Engineer: The target is a spore coat protein from Bacillota, possibly just one domain of it: MHNITLRELMDLEAHLRLEGTNITTFNHYSRECQDPQLKSFCQDMSQRRMQAFQMLANNLSGSNYQ

The starting design is an 86-residue minibinder: LSDRIVVHLVRILLVILEIKFKIGMDDPAKILKIVQSIASRVKENAKNPKEGERVAKRIRKAAAKFAENPDDLKGLIEDIRDIAND

Predicted structure:
Amino acid sequence: MHNITLRELMDLEAHLRLEGTNITTFNHYSRECQDPQLKSFCQDMSQRRMQAFQMLANNLSGSNYQ
Amino acid sequence: LSDRIVVHLVRILLVILEIKFKIGMDDPAKILKIVQSIASRVKENAKNPKEGERVAKRIRKAAAKFAENPDDLKGLIEDIRDIAND
């Protein structure tokens, strides 16, 4: 994140909050849905959103994409 | 806090830590790396260098405290929240 602008920081903050909400929402639905296929989809989506969040957080640490 | 770059960097750190707390704490070493990286970015990117240095020092103090008690992510979150609300 070299030469970061205020707008980029505000957008990143909003994106991180959205991913956190997505994780929580899909976790909630994975517990509440009675349809097994929808339940499995919500579990998969929660896991995918956790992975996306982790990649964003790792980019802020300055870690290589290895 | 009057430096908007600093404000949003501290808020980004706070959001990351709060989410990690909610979904389960990751490796404490990875958490420390993120906290230290944000402290460096605050120092490097602040529009007001004096405010940036002061905030970066506060973040690094919070990191040192967490390193001595790495099970206390909630304490780290509260320390960073205090900085954000200052």

Where do they meet?

Analyst: The binder's first helix lies along a largely hydrophobic target surface that includes L6, L9, L12, L16, I23, M50, F53 and A57, with charged E13 and R17 alongside. Its second helix meets the target around L60 and S61. All structures and binding outcomes here are computational estimates, and none has been measured.

Engineer: Assess whether A63→L in the binder damages binding.

Analyst: It doesn't; predicted binding improves. Position 63, in the third helix, makes no lasting target contact as alanine or leucine. Binder I34 does gain packing against target L60 and S61, so the larger side chain may act indirectly, by adjusting how the helices sit. This variant becomes the parent sequence.

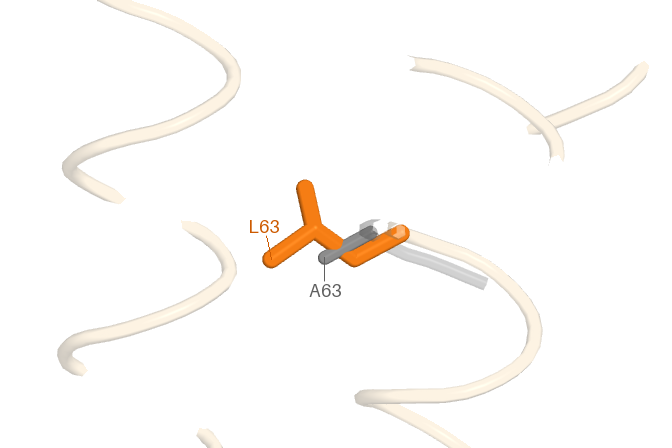
A63→L has no target residue near enough to draw; close-ups show old side chains in gray, new ones in orange and target residues in blue. Throughout, dashed lines are the polar contacts of just the one model drawn; the discussion ignores those that don't recur across predictions.

Engineer: Could V15→T give the binder a tighter hold?

Analyst: No, the predicted hold stays similar. Valine in the first helix packs against target L16 and R17, while threonine, similar in shape but polar, keeps only R17. The L16 contact from this position seems dispensable. The parent sequence keeps valine.

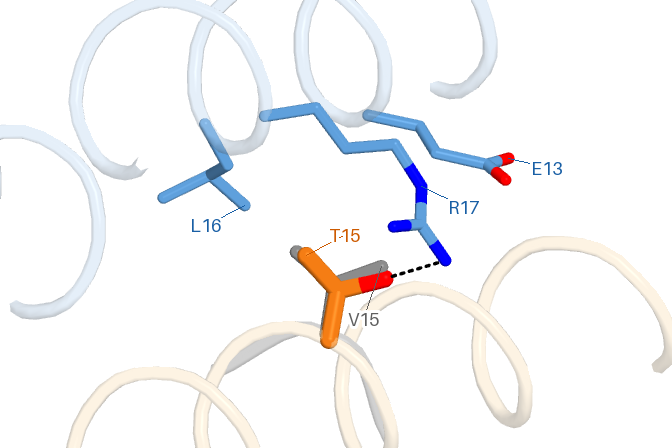
V15→T with target E13, L16 and R17.

Engineer: In what direction, if any, would K22→R with R41→H move binding?

Analyst: Upward, in the predictions. Binder position 22 rests against target T24 either way. In the second helix, H41 keeps the arginine's packing and backbone hydrogen bond with target L60, gives up the bond to N59 and adds packing against I4. Binder S37 loses its bond to L60. A compact ring may suit this spot, but neither replacement can be credited alone. Both enter the parent sequence.

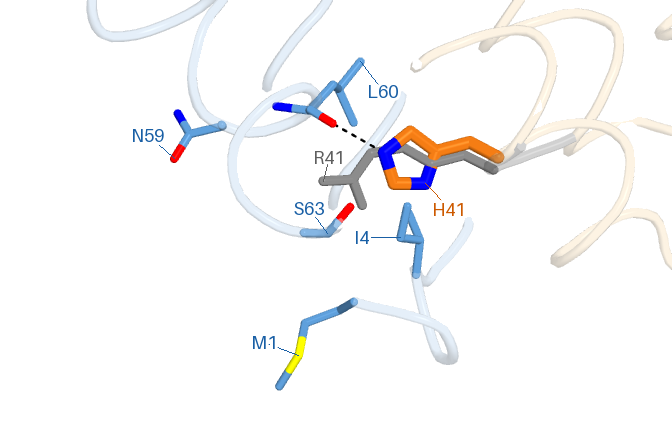
R41→H with target residues including I4, N59 and L60.

Engineer: Does P28→A reduce how well the binder holds on?

Analyst: Yes, the modelled hold is reduced. Neither residue has a stable target contact from this second-helix position. Elsewhere, binder H41 stops packing against target L60, while S37 regains its bond to that backbone. Removing a rigid proline may shift the helix, though the contacts offer no clear explanation. P28 stays.

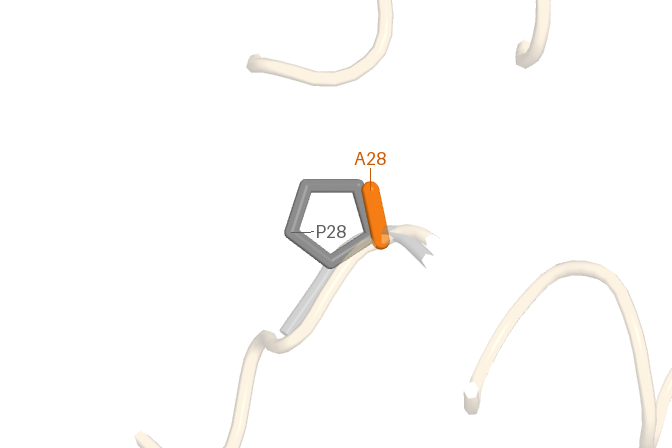
P28→A, with no target residue close enough to show.

Engineer: Assess whether V15→I, K20→M and M25→P together damage binding.

Analyst: They do; predicted binding suffers badly. Binder I15 keeps valine's contacts. M20 still meets target F53 but cannot make lysine's hydrogen bond to Q54, and proline in the loop at 25 loses methionine's contact with F53. Binder I23 picks up F53, but I16 loses target A57, and both I38's packing and H41's bond with L60 disappear. Proline may distort the loop, although its effect isn't isolated. None is kept.

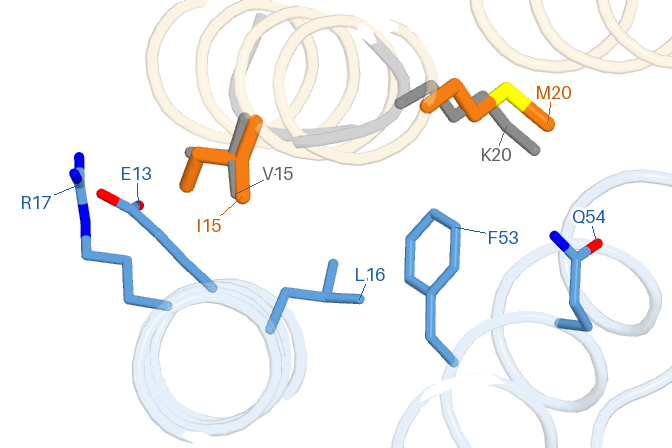
V15→I and K20→M with target L16, R17, F53 and Q54.

Engineer: Could I23→A tighten the binder's hold?

Analyst: No, a looser hold is predicted. The binder's isoleucine, late in the first helix, packs against the target's own I23, whereas alanine touches target M50 instead. In this parent sequence, the small side chain probably covers the hydrophobic patch less well. Isoleucine remains.

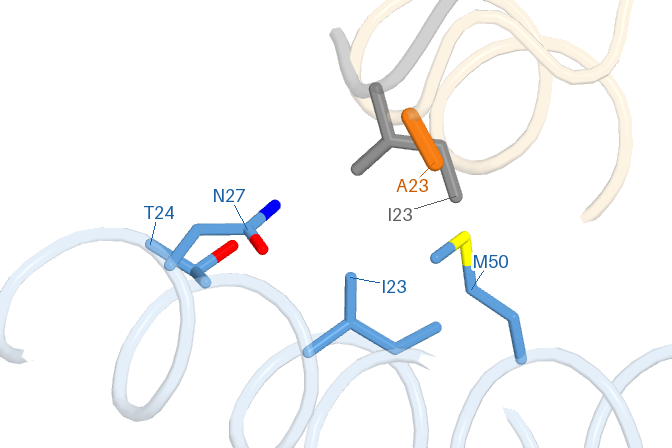
Binder I23→A with target I23, T24, N27 and M50.

Engineer: Which way, if any, would H8→A, I19→T and K20→Y move binding?

Analyst: Upward, as computed, even though these first-helix positions shed contacts. Binder H8 packs against target L6, L9 and M10 and hydrogen-bonds to E13; alanine retains only L9. T19 keeps target F53 but loses G20, and Y20 keeps F53 without lysine's bond to Q54. An aromatic partner may suit F53, and alanine favors helices, but the contacts don't account for the gain or assign it to one replacement. All three join the parent sequence.

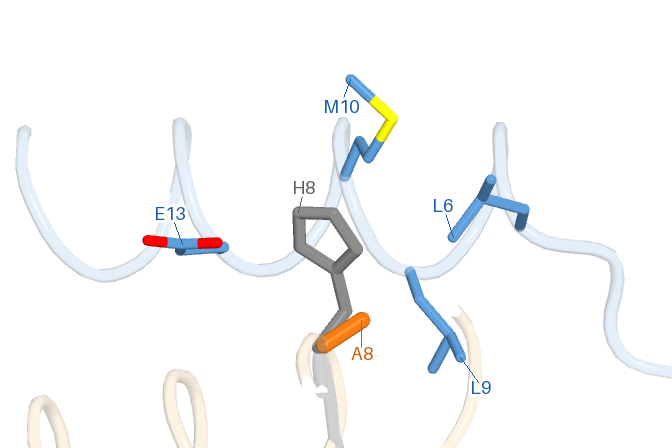
H8→A with target L6, L9, M10 and E13.

Engineer: Does I23→A paired with N45→H weaken the hold?

Analyst: No, the predicted hold is essentially unaffected. Alanine only grazes target I23 and M50, which isoleucine packs against. In the second helix, H45 settles against target I4, where asparagine merely brushes M1, H2 and N3. Binder Y20 also gains a bond to target Q54, and M25 reaches M50. These gains may offset the alanine, or this newer parent sequence may tolerate it better. Neither replacement is adopted.

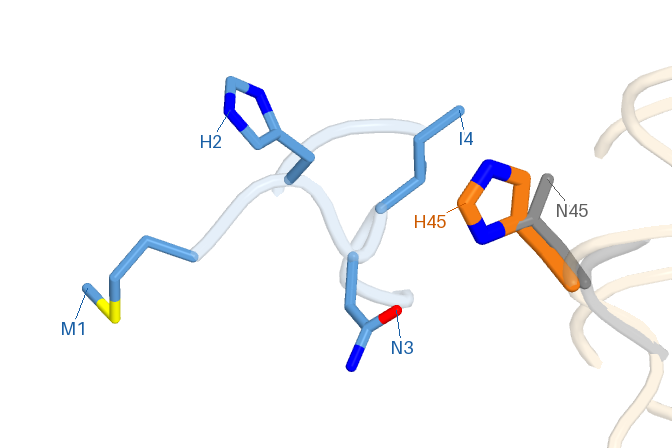
N45→H with target M1, H2, N3 and I4.

Engineer: Assess whether P28→A, Q36→N and E78→D damage binding.

Analyst: They don't; computed binding is stable. None of these binder positions, in the second and fourth helices, holds a target contact before or after. Since P28→A alone lowers predicted binding in an earlier parent sequence, its cost apparently depends on the surrounding sequence. Nothing is carried forward.

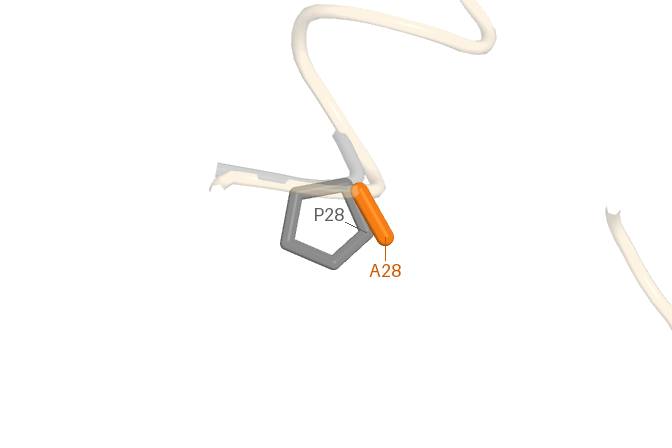
P28→A, too far from the target for any of its residues to appear.

Engineer: Could R11→Y with H41→Q give a tighter hold?

Analyst: No, the predicted hold is far looser. Binder R11, in the first helix, packs against target E13 and forms a salt bridge with it, despite the like-charged R17 nearby. Uncharged tyrosine hardly reaches E13. Q41 preserves histidine's packing and bond with target L60, while binder R22 loses T24. The missing salt bridge is the likeliest cause, though the replacements aren't separated. Both are dropped.

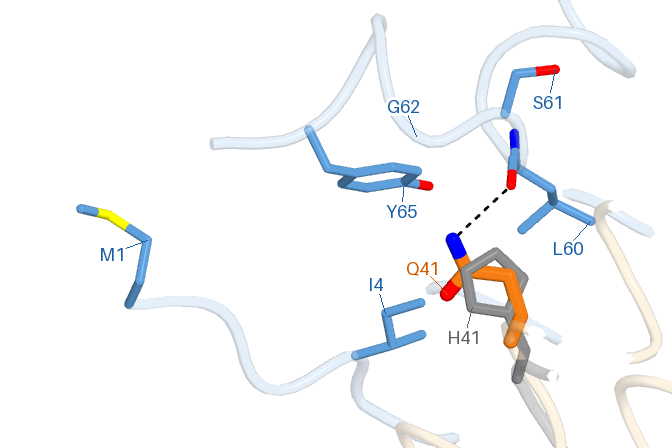
H41→Q with target residues including I4, L60 and S61.

Engineer: In what direction would L9→Y, I16→V and R22→W move binding, if at all?

Analyst: Downward, by prediction. Binder Y9 still meets target L9, and W22 still meets T24. V16, in the middle of the first helix, keeps target L16 and F53 but no longer reaches A57, and binder H41 loses its packing on L60. Shortening position 16 plausibly leaves a gap, although the bulky aromatics could also contribute. The parent sequence stands.

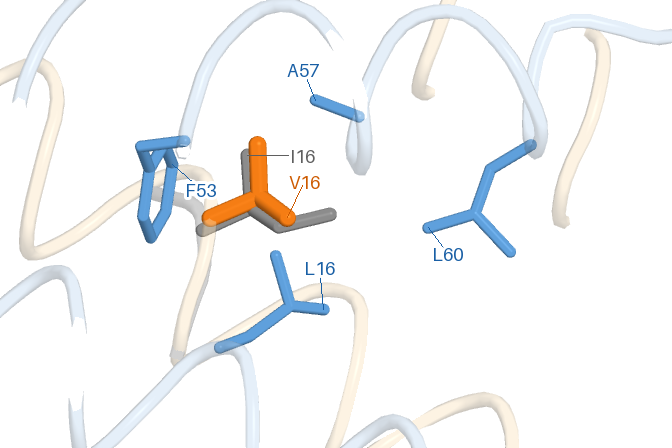
I16→V with target L16, F53, A57 and L60.

Engineer: Do I16→T, I23→V and I34→E reduce the binder's hold?

Analyst: Yes, the modelled hold is greatly reduced. Binder T16 keeps target F53 but loses L16 and A57, while V23 retains isoleucine's contacts. E34 leaves target L60 and S61 and only skims A57 and N58. Binder R11's salt bridge also goes, and new packing by binder M25 and K30 doesn't make up the loss. Polar side chains at 16 and 34 probably fit these hydrophobic surroundings poorly. None is retained.

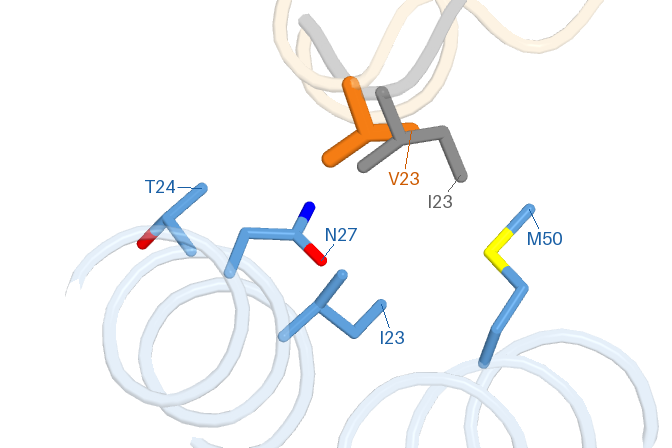
Binder I23→V with target I23, T24, N27 and M50.

Engineer: Assess whether F21→H damages binding.

Analyst: It doesn't; predicted binding holds steady. Although position 21 lies in the binder's first helix, neither ring makes a persistent target contact, which may be why a more polar one is tolerated. The parent sequence keeps phenylalanine.

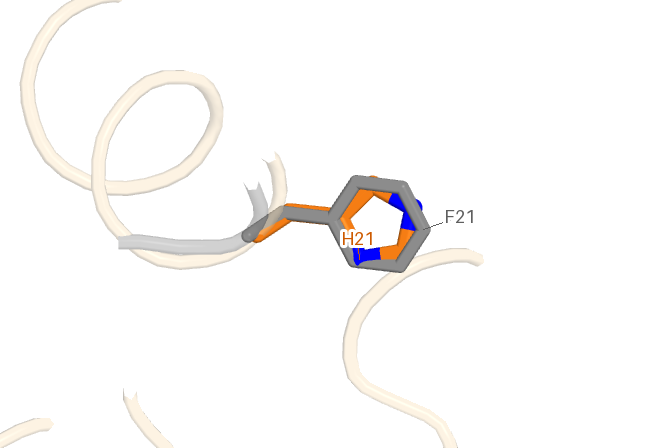
F21→H, with no target residue within drawing range.

Engineer: Could R22→N with I34→V tighten the hold?

Analyst: No, it is expected to loosen. Both side chains get shorter. Binder N22 scarcely touches target T24, and V34 loses L60 and only brushes S61. Binder Y20 and S37 gain hydrogen bonds to target Q54 and the L60 backbone, but these seem not to compensate for the packing lost at one or both positions. R22 and I34 stay.

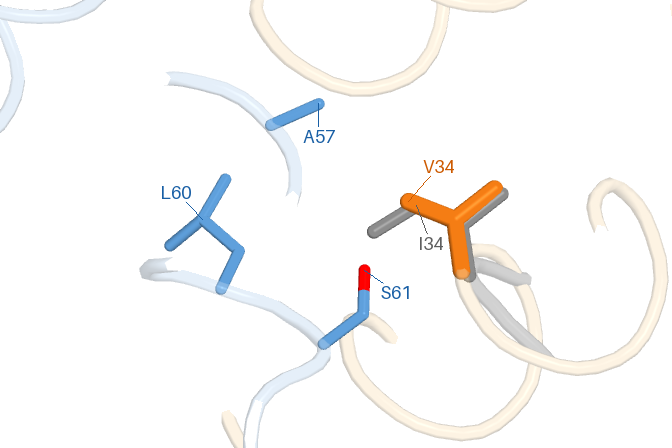
I34→V with target A57, L60 and S61.

Engineer: Where, if anywhere, would I5→M and R11→M move binding?

Analyst: Sharply downward in the predictions, which give no reliable bound arrangement, so the new contacts are unknown. In the parent sequence, binder I5 packs against target L6 and L9, and R11 pairs with E13. Methionine cannot form that salt bridge, which echoes the variant carrying R11→Y, but the change at 5 may matter too. Neither is kept.

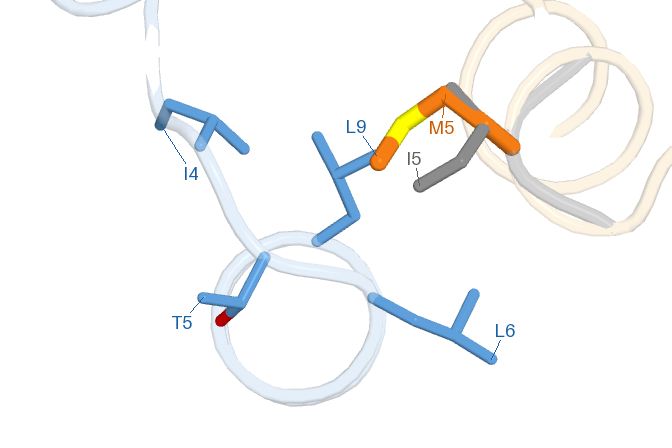
I5→M, laid onto the parent sequence's pose, with target I4, T5, L6 and L9.

Engineer: Do R4→E, L9→N and I23→E reduce how well the binder holds on?

Analyst: No, the computed hold is about the same. Binder E4 still packs against target L6, while N9 largely loses leucine's contact with target L9. E23 gives up M50 but packs against target I23 and T24 and hydrogen-bonds to T24 and N27. Binder R22 trades packing for a bond to T24, and M25 reaches M50. Polar partners at this edge may let glutamate make up for lost hydrophobic contact. The parent sequence is unchanged.

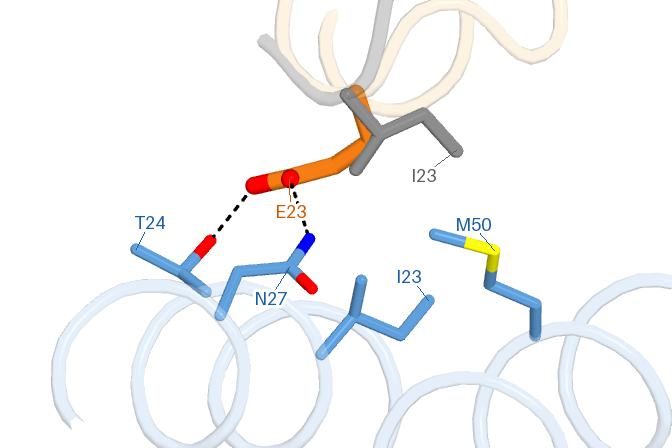
Binder I23→E with target I23, T24, N27 and M50.

Engineer: Which design comes out best overall?

Analyst: The one carrying H8→A, I19→T, K20→Y, K22→R, R41→H and A63→L. It has a confidently modelled interface and is predicted to bind far better than the start: LSDRIVVALVRILLVILETYFRIGMDDPAKILKIVQSIASHVKENAKNPKEGERVAKRIRKALAKFAENPDDLKGLIEDIRDIAND

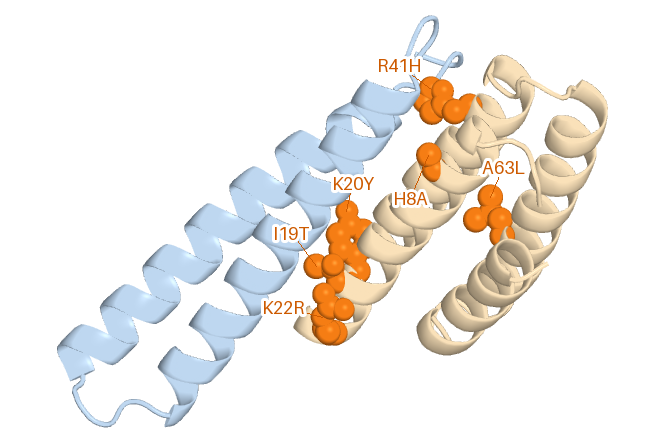
The final complex, with the target in pale blue, the binder in pale orange and side chains that differ from the start as orange spheres.

Engineer: What does this target want from a binder?

Analyst: The predictions favor a hydrophobic stripe on the first helix: binder I5 against target L6 and L9, I12 against L9, L12 and L60, and I16 against L16, F53 and A57. Beside it, they favor a positive charge at binder 11 to pair with target E13. On the second helix, binder I34, I38 and H41 gather around target L60, with H41 bonding to its backbone. Binder A8, T19, Y20 and R22 are favored as parts of combinations, and L63 appears to help from outside the interface.

There is latitude at binder 15 and 21 and, in some combinations, at 4, 9 and 23, where polar residues are tolerated. The predictions argue against removing the charge at 11, putting shorter or polar side chains at 16 and 34, or placing proline at 25, although each of those warnings comes from variants with several replacements. They also give no reason to chase extra hydrogen bonds at the expense of packing around target F53, A57 and L60.